# Changing a nanobody against an EfeO-type cupredoxin-like protein

The target is an EfeO-type cupredoxin-like domain-containing protein from Pseudoalteromonas.

Target sequence: MYFCMLFGMFTSVKAAATDSVTIVLKNHLFIPAQVEVPAGKKIRLIIDNQDDTAEEFDSFDLNREKVLFPKRKSIIYIGPLSVGEYRFFGEFSPNTAQGVVIVKEITDAAQ

Starting nanobody, numbered sequentially along the chain: DVQLVESGGGLVQPGGSLRLSCAASESIAGIHLLAWYRQGPGEQRELVAVIRSSGSTEYADSVKGRFTISRDNAKNMVYLLMSNLRPEDTAVYYCNRGEEEPWGQGTQVTVSS

Structure prediction before any mutation:
Amino acid sequence: MYFCMLFGMFTSVKAAATDSVTIVLKNHLFIPAQVEVPAGKKIRLIIDNQDDTAEEFDSFDLNREKVLFPKRKSIIYIGPLSVGEYRFFGEFSPNTAQGVVIVKEITDAAQ
Amino acid sequence: DVQLVESGGGLVQPGGSLRLSCAASESIAGIHLLAWYRQGPGEQRELVAVIRSSGSTEYADSVKGRFTISRDNAKNMVYLLMSNLRPEDTAVYYCNRGEEEPWGQGTQVTVSS
């Protein structure tokens, strides 16, 4: 896992050539809050809810909703998606549990 | 802020059925998610069932196949139909829109012979 090019201060986790991305939910925060995935691929989002409370992953942009039961992993399939930003949030903690899926073009050489 | 008032609890024998009601102080038509929770003696409050404005539902594994959540937007009501009740279903049941304080008083369900 590596950061994207943004002066080294970027904290995104990049889904480097995989069809799977793991996001932790802890203390009502999605970690990482930004994930990068390749365009045109079906992606497994694995949400590991480490809190003792339930949450709901909700996204208008992804057209997905799923209850995240405490202390277990949930799988949400997304895509294939076009290039863009696809926001999601926790319905029970919307002011803290926020994130975005950043879909980028697959390229051979450049960023 | 919407108030949710639970009712319909009681004493029931194992294997019995009970329907809980949740009356809302305002329209629920605009509320995306409504849920039932329960808290047993000495336990943390746990999510039991959710129902969304679309009508889609999800259940905790412990109650799946035995409990049915429904909503009636016209009457501003949420229901929990409980069947094949077990002693471990004994709890105070709460209606909420996603762990939002303040919680209601709840309604006691006691399953014992």
């Amino acid at each position: 896992m590596y950061f994207c090019m943004l002066f080294g201060m970027f904290t995104s986790v990049k889904a480097a050539a995989t069809d799977s991305v793991t996001i932790v939910l802890k203390n009502h925060l999605f970690i990482p809050a930004q994930v990068e995935v390749p365009a045109g691929k079906k992606i497994r989002l694995i949400i590991d809810n480490q809190d003792d409370t339930a949450e709901e992953f909700d996204s208008f942009d992804l057209n997905r909703e799923k209850v995240l039961f405490p202390k277990r992993k949930s799988i949400i399939y997304i895509g294939p998606l076009s290039v863009g930003e696809y926001r999601f949030f926790g319905e029970f903690s919307p002011n803290t549990a926020q994130g975005v899926v950043i879909v980028k073009e697959i390229t051979d050489a450049a960023q | 802020d919407v108030q949710l008032v639970e009712s319909g609890g009681g004493l029931v024998q194992p294997g019995g059925s009970l329907r809980l009601s949740c009356a809302a102080s305002e329209s629920i038509a605009g509320i995306h998610l409504l849920a039932w929770y329960r808290q047993g003696p000495g336990e943390q409050r746990e999510l039991v069932a959710v129902i969304r404005s679309s009508g889609s539902t999800e259940y905790a594994d412990s109650v799946k196949g035995r409990f049915t959540i429904s909503r009636d937007n016209a009457k501003n009501m949420v229901y929990l139909l409980m069947s094949n009740l077990r002693p471990e279903d004994t709890a105070v049941y709460y209606c909420n829109r996603g762990e939002e304080e303040p919680w209601g008083q709840g309604t006691q369900v006691t399953v014992s012979s």

All structures and binding outcomes here come from computational predictions, not measurements.

## G98->M

Q: Binder G98, in CDR3, only grazes target F92. What does G98->M do?

A: It is predicted to be helpful and is kept. M98 rests against F92, and this added hydrophobic contact may outweigh the contacts lost between binder H32, L33 and L47 and target E65, E56 and A54, respectively.

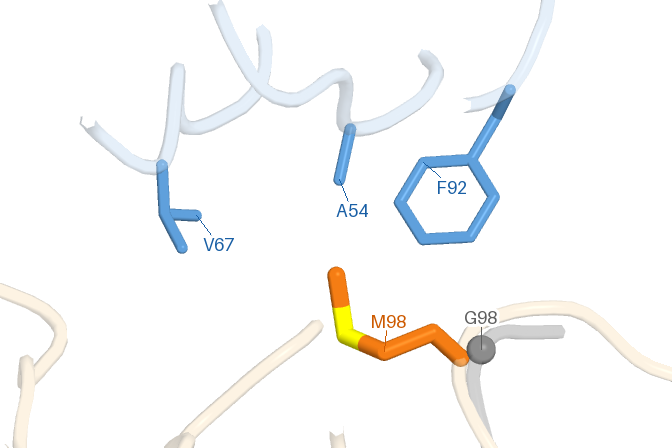
G98->M near target A54, V67 and F92, with the old side chain gray, the new one orange and target residues blue. Here and below, any dashes link polar atoms that lie close in one sampled model; the text counts only contacts that most of the models share.

## V50->R/R52->Q

Q: In CDR2, binder V50 lies against target V67, and R52 forms salt bridges with target E56 and E65. How does V50->R/R52->Q fare?

A: The pair is predicted to be very harmful, and no reliable pose emerges. Lost charge pairing, a bulky arginine beside hydrophobic V67, or both could be responsible.

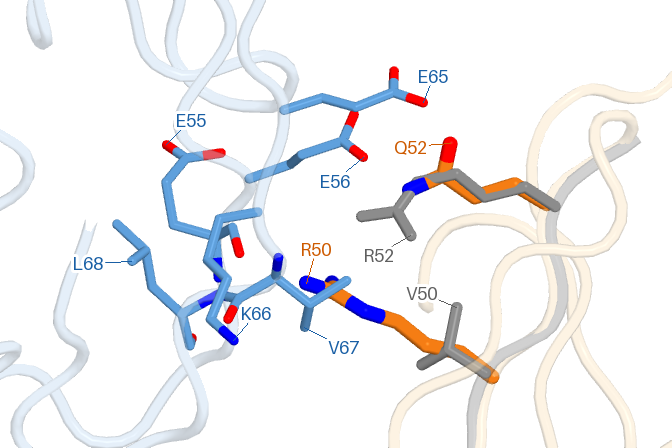
V50->R/R52->Q near target E56, E65 and V67.

## R52->D/M98->I

Q: Binder R52 pairs with target E56 and E65, while M98 contacts target F92. What follows from R52->D/M98->I?

A: This variant is predicted to be harmful. Its placement is uncertain, but aspartate would probably repel the glutamates that arginine attracts.

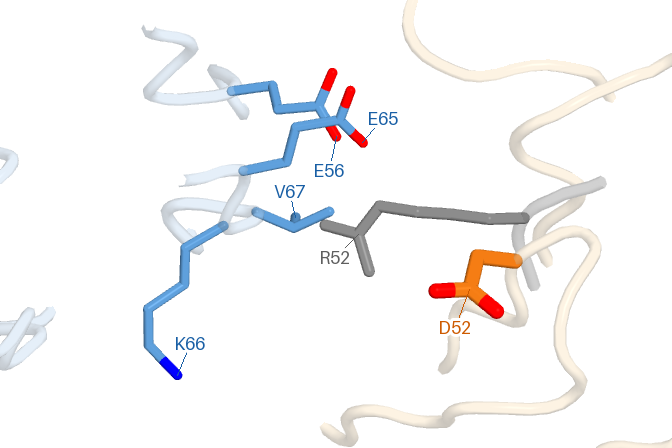
R52->D near target E56, E65, K66 and V67.

## E58->L/Y59->D

Q: In CDR2, binder E58 touches target K66, V67 and F69 and hydrogen-bonds to the V67 backbone. Binder Y59 brushes F69. What about E58->L/Y59->D?

A: These changes are predicted to be strongly harmful, leaving no dependable pose. Leucine's side chain cannot make that hydrogen bond, which may be part of the cost.

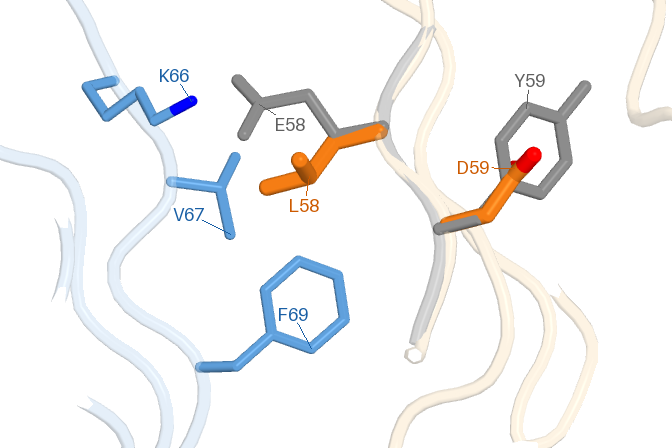
E58->L/Y59->D near target K66, V67 and F69.

## L33->H/R52->Y

Q: Binder L33, in CDR1, sits against target F92, and R52 bridges target E56 and E65. How does L33->H/R52->Y compare with the best design so far?

A: It is predicted to be harmful. The pose is unclear, though removing a positive charge and making a hydrophobic contact more polar could both matter.

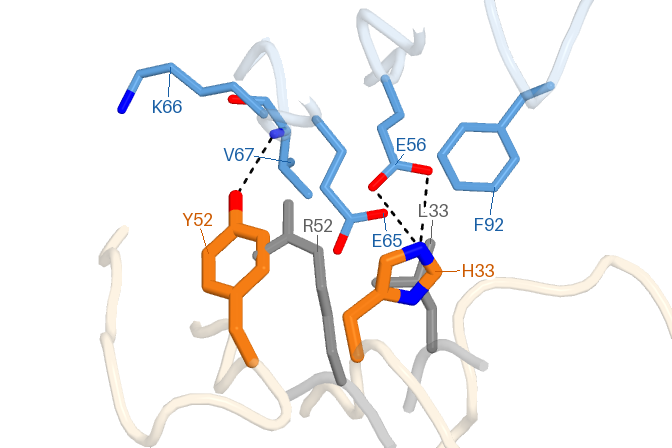
L33->H/R52->Y near target E56, E65 and F92.

## M98->F/E99->I

Q: In CDR3, binder M98 leans on target F92, and E99 just reaches target A54. What does M98->F/E99->I do?

A: The combination is predicted to be harmful and cannot be placed confidently. A rigid ring may fit less easily than flexible methionine, but either change could be at fault.

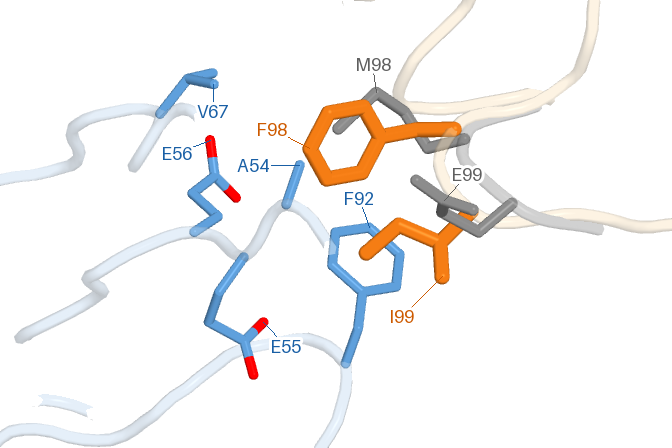
M98->F/E99->I near target A54, E56 and F92.

## L33->V/Y59->V

Q: Binder L33 contacts target F92, and Y59 skims target F69. What is the effect of L33->V/Y59->V?

A: Together they are predicted to be very harmful. With no trustworthy pose, one guess is that the smaller side chains leave gaps at the interface or within the nanobody.

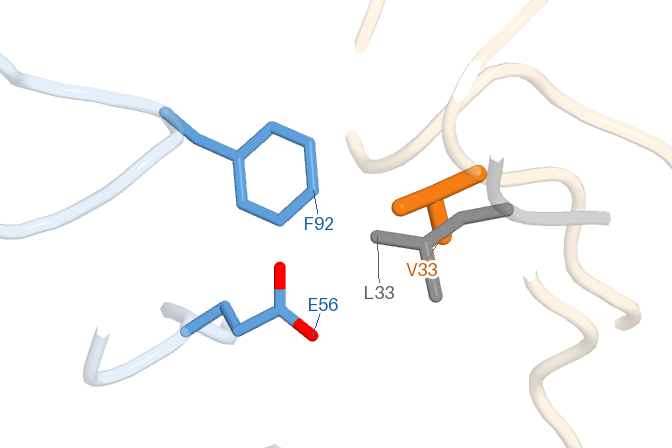
L33->V near target E56 and F92.

## L33->I/E99->D

Q: The best design so far still carries only G98->M. Its L33 meets target F92, and its E99 grazes target A54. How does L33->I/E99->D fare?

A: It is predicted to be helpful, and both changes carry forward. I33 retains the F92 contact, while D99 touches target T53 and hydrogen-bonds to the A54 backbone. Adjusting shape while preserving chemistry may improve the fit, though neither change is tested alone.

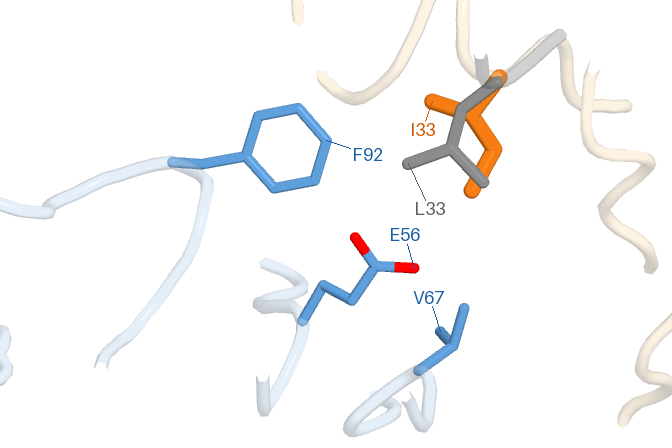
L33->I near target E56, V67 and F92.

## H32->R/M98->G

Q: Binder H32, in CDR1, now hydrogen-bonds to target E56, and M98 contacts target F92. What comes of H32->R/M98->G?

A: This variant is predicted to be very harmful and has no reliable pose. Arginine may fit poorly here, and glycine gives up methionine's packing.

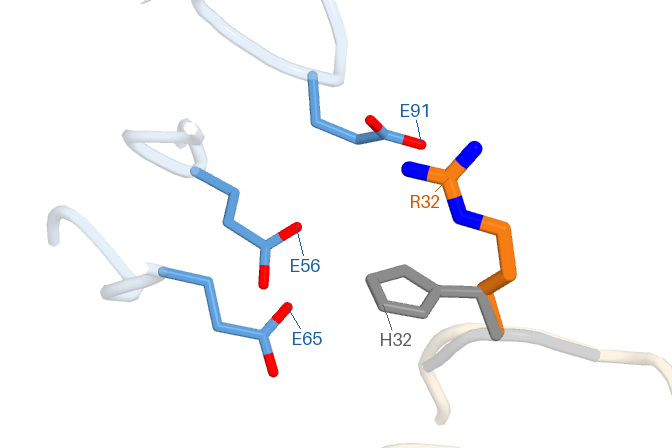
H32->R near target E56, E65 and E91.

## R52->T/M98->G

Q: Binder R52 pairs with target E56 and E65, and M98 lies against target F92. What about R52->T/M98->G?

A: The pair is predicted to be strongly harmful. Its pose is uncertain, but short, neutral threonine cannot replace the salt bridges, a likely contributor.

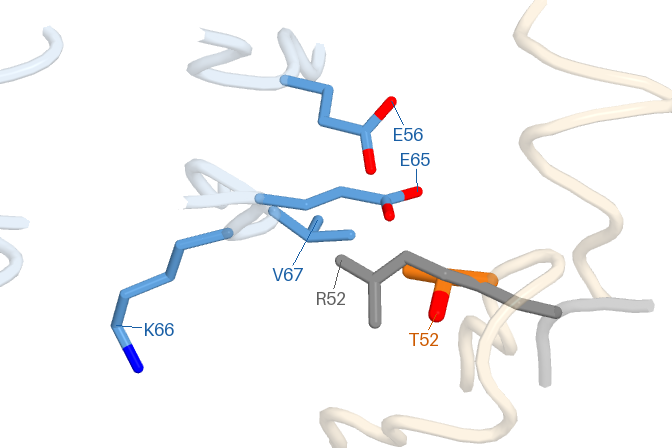
R52->T near target E56, E65, K66 and V67.

## H32->R

Q: Binder H32 hydrogen-bonds to target E56. What does H32->R do alone?

A: It is predicted to be very harmful, with no confident placement. Nearby acidic residues do not guarantee a benefit from positive charge; perhaps arginine lacks room in this particular design.

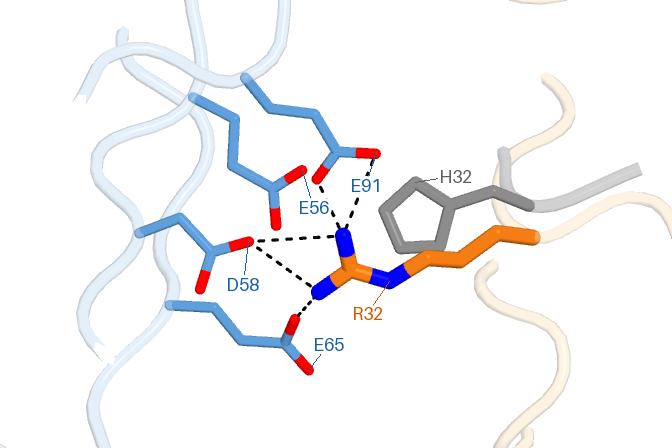
H32->R near target E56, D58, E65 and E91.

## S56->D/Y59->F

Q: In CDR2, binder S56 and Y59 lightly touch target E65 and F69, respectively. How does S56->D/Y59->F fare?

A: These changes are predicted to be harmful. D56 makes no lasting target contact, and F59 still only brushes F69. Repulsion from E65 or loss of the tyrosine hydroxyl might explain it.

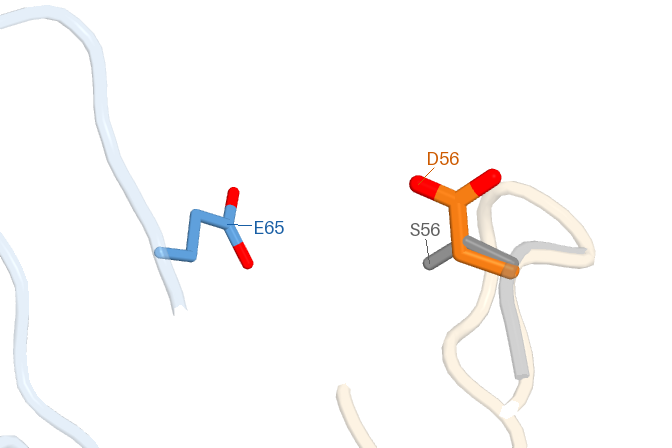
S56->D near target E65.

## E100->K

Q: Binder E100, in CDR3, has no consistent contact with the target. What does the charge reversal E100->K do?

A: It is predicted to be harmless, leaving things about the same, and is not kept. K100 finds no steady partner either, which probably explains the lack of effect.

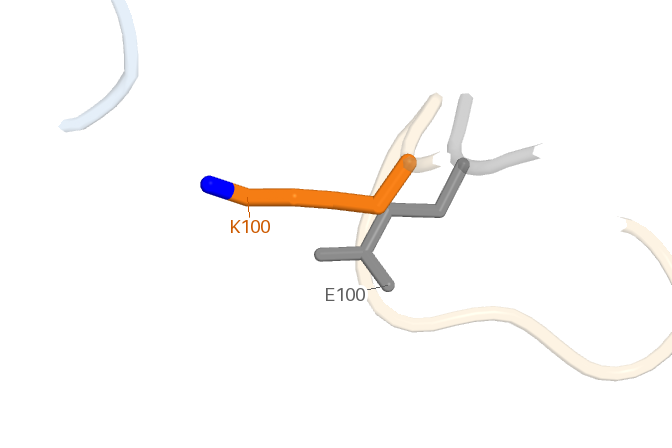
E100->K, with no target residue close enough to draw.

## M98->G/E100->K

Q: Binder M98 rests on target F92, while E100 has no steady partner. What happens with M98->G/E100->K?

A: The combination is predicted to be very helpful and becomes the best design so far. G98 only grazes F92, but K100 hydrogen-bonds to the backbone of target E91. Binder H32 switches from target E56 to E65, and binder I33 gains contacts with E56 and E91. Binder E58 loses its salt bridge to target K66, and binder D99 its hydrogen bond to target A54.

Since E100->K alone makes little difference, glycine may let CDR3 settle where lysine can reach the target.

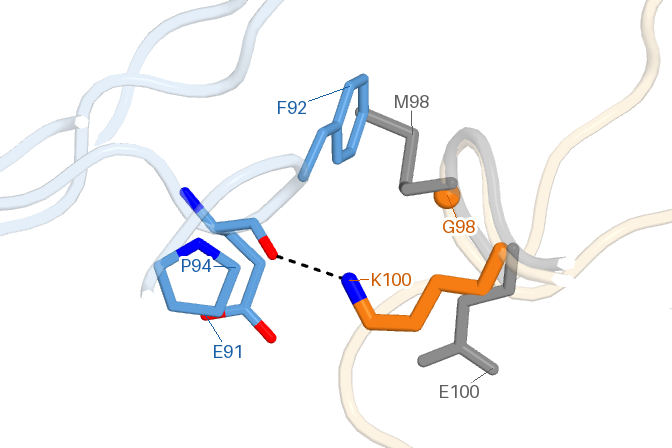
M98->G/E100->K near target E91, F92 and P94.

## R52->Y

Q: Binder R52 still forms salt bridges with target E56 and E65. What does R52->Y do alone?

A: It is predicted to be strongly harmful. The pose shifts, and Y52 hydrogen-bonds to the backbone of target V67. Binder I33 trades target E91 and F92 for E65 and V67, binder V50 gains target F69, and binder H32 loses its bond to E65. This suggests that the salt bridges hold the nanobody in register.

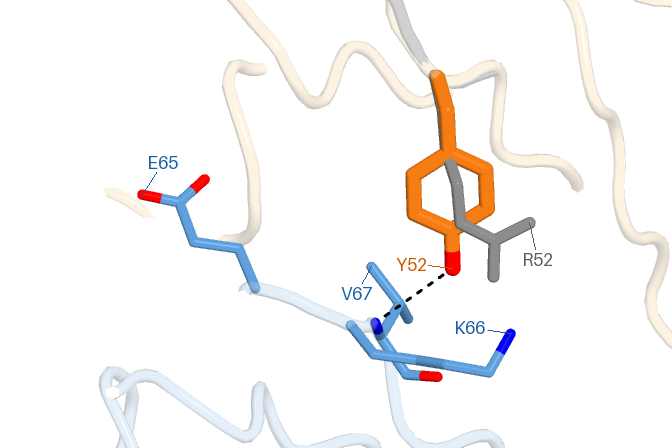
R52->Y near target E65, K66 and V67.

## H32->R/S53->R

Q: Binder H32 hydrogen-bonds to target E65, while S53, in CDR2, has no stable target contact. How does H32->R/S53->R fare?

A: It is predicted to be helpful and is kept. R32 lies against target F60 and forms a salt bridge with target E91; R53 finds no steady partner. The altered CDR3 may now accommodate R32, or R53 may add distant attraction to this acidic surface. Their contributions cannot be separated.

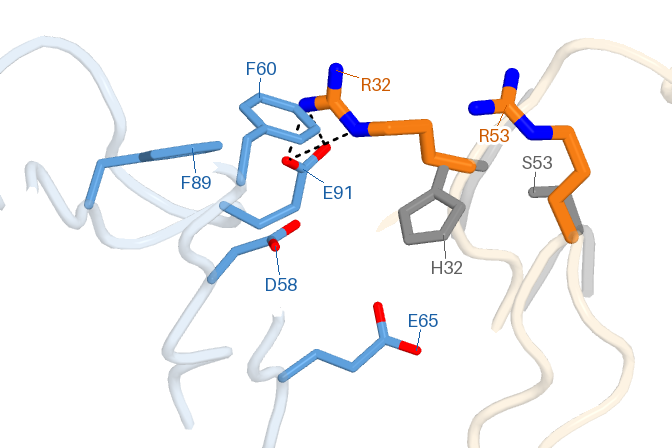
H32->R/S53->R near target D58, F60, E65, F89 and E91.

## H32->R/L33->I/S53->R/E99->D/E100->K

This last variant is the best overall and is predicted to bind far better than the start.

Final sequence: DVQLVESGGGLVQPGGSLRLSCAASESIAGIRILAWYRQGPGEQRELVAVIRRSGSTEYADSVKGRFTISRDNAKNMVYLLMSNLRPEDTAVYYCNRGDKEPWGQGTQVTVSS

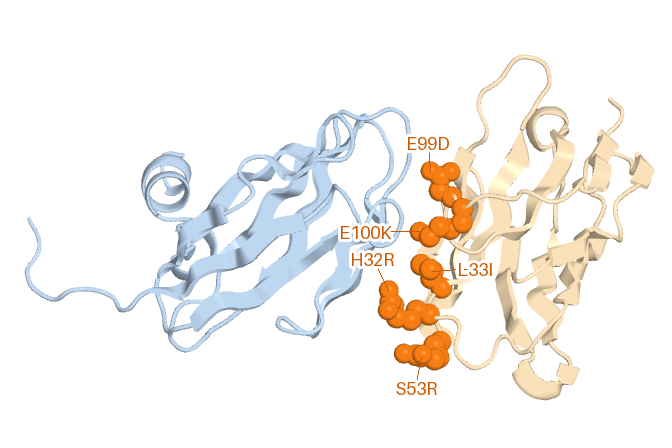
The whole final complex, with the target pale blue, the binder pale orange and side chains that differ from the start as orange spheres.

The predictions favor positive side chains facing the target's glutamates: above all binder R52 against E56 and E65 and, in the final setting, R32 against E91. Acidic binder E58 and D61 complement target K66 and R72, and E58 also bonds to the target's V67 backbone.

They also favor aliphatic side chains on the hydrophobic patches: binder I33 on target F92, V50 on V67, and L47 on A54 and F69. In CDR3, D99 contacts target F92, while K100, accompanied by G98, reaches the backbone of target E91 and F92.

The predictions argue against replacing binder R52. Paired changes also caution against arginine at binder position 50, leucine at 58, aspartate at 56 and small residues at 59. Changes at 32, 98 and 100 are best judged in combination, because their predicted value depends on the rest of the binder.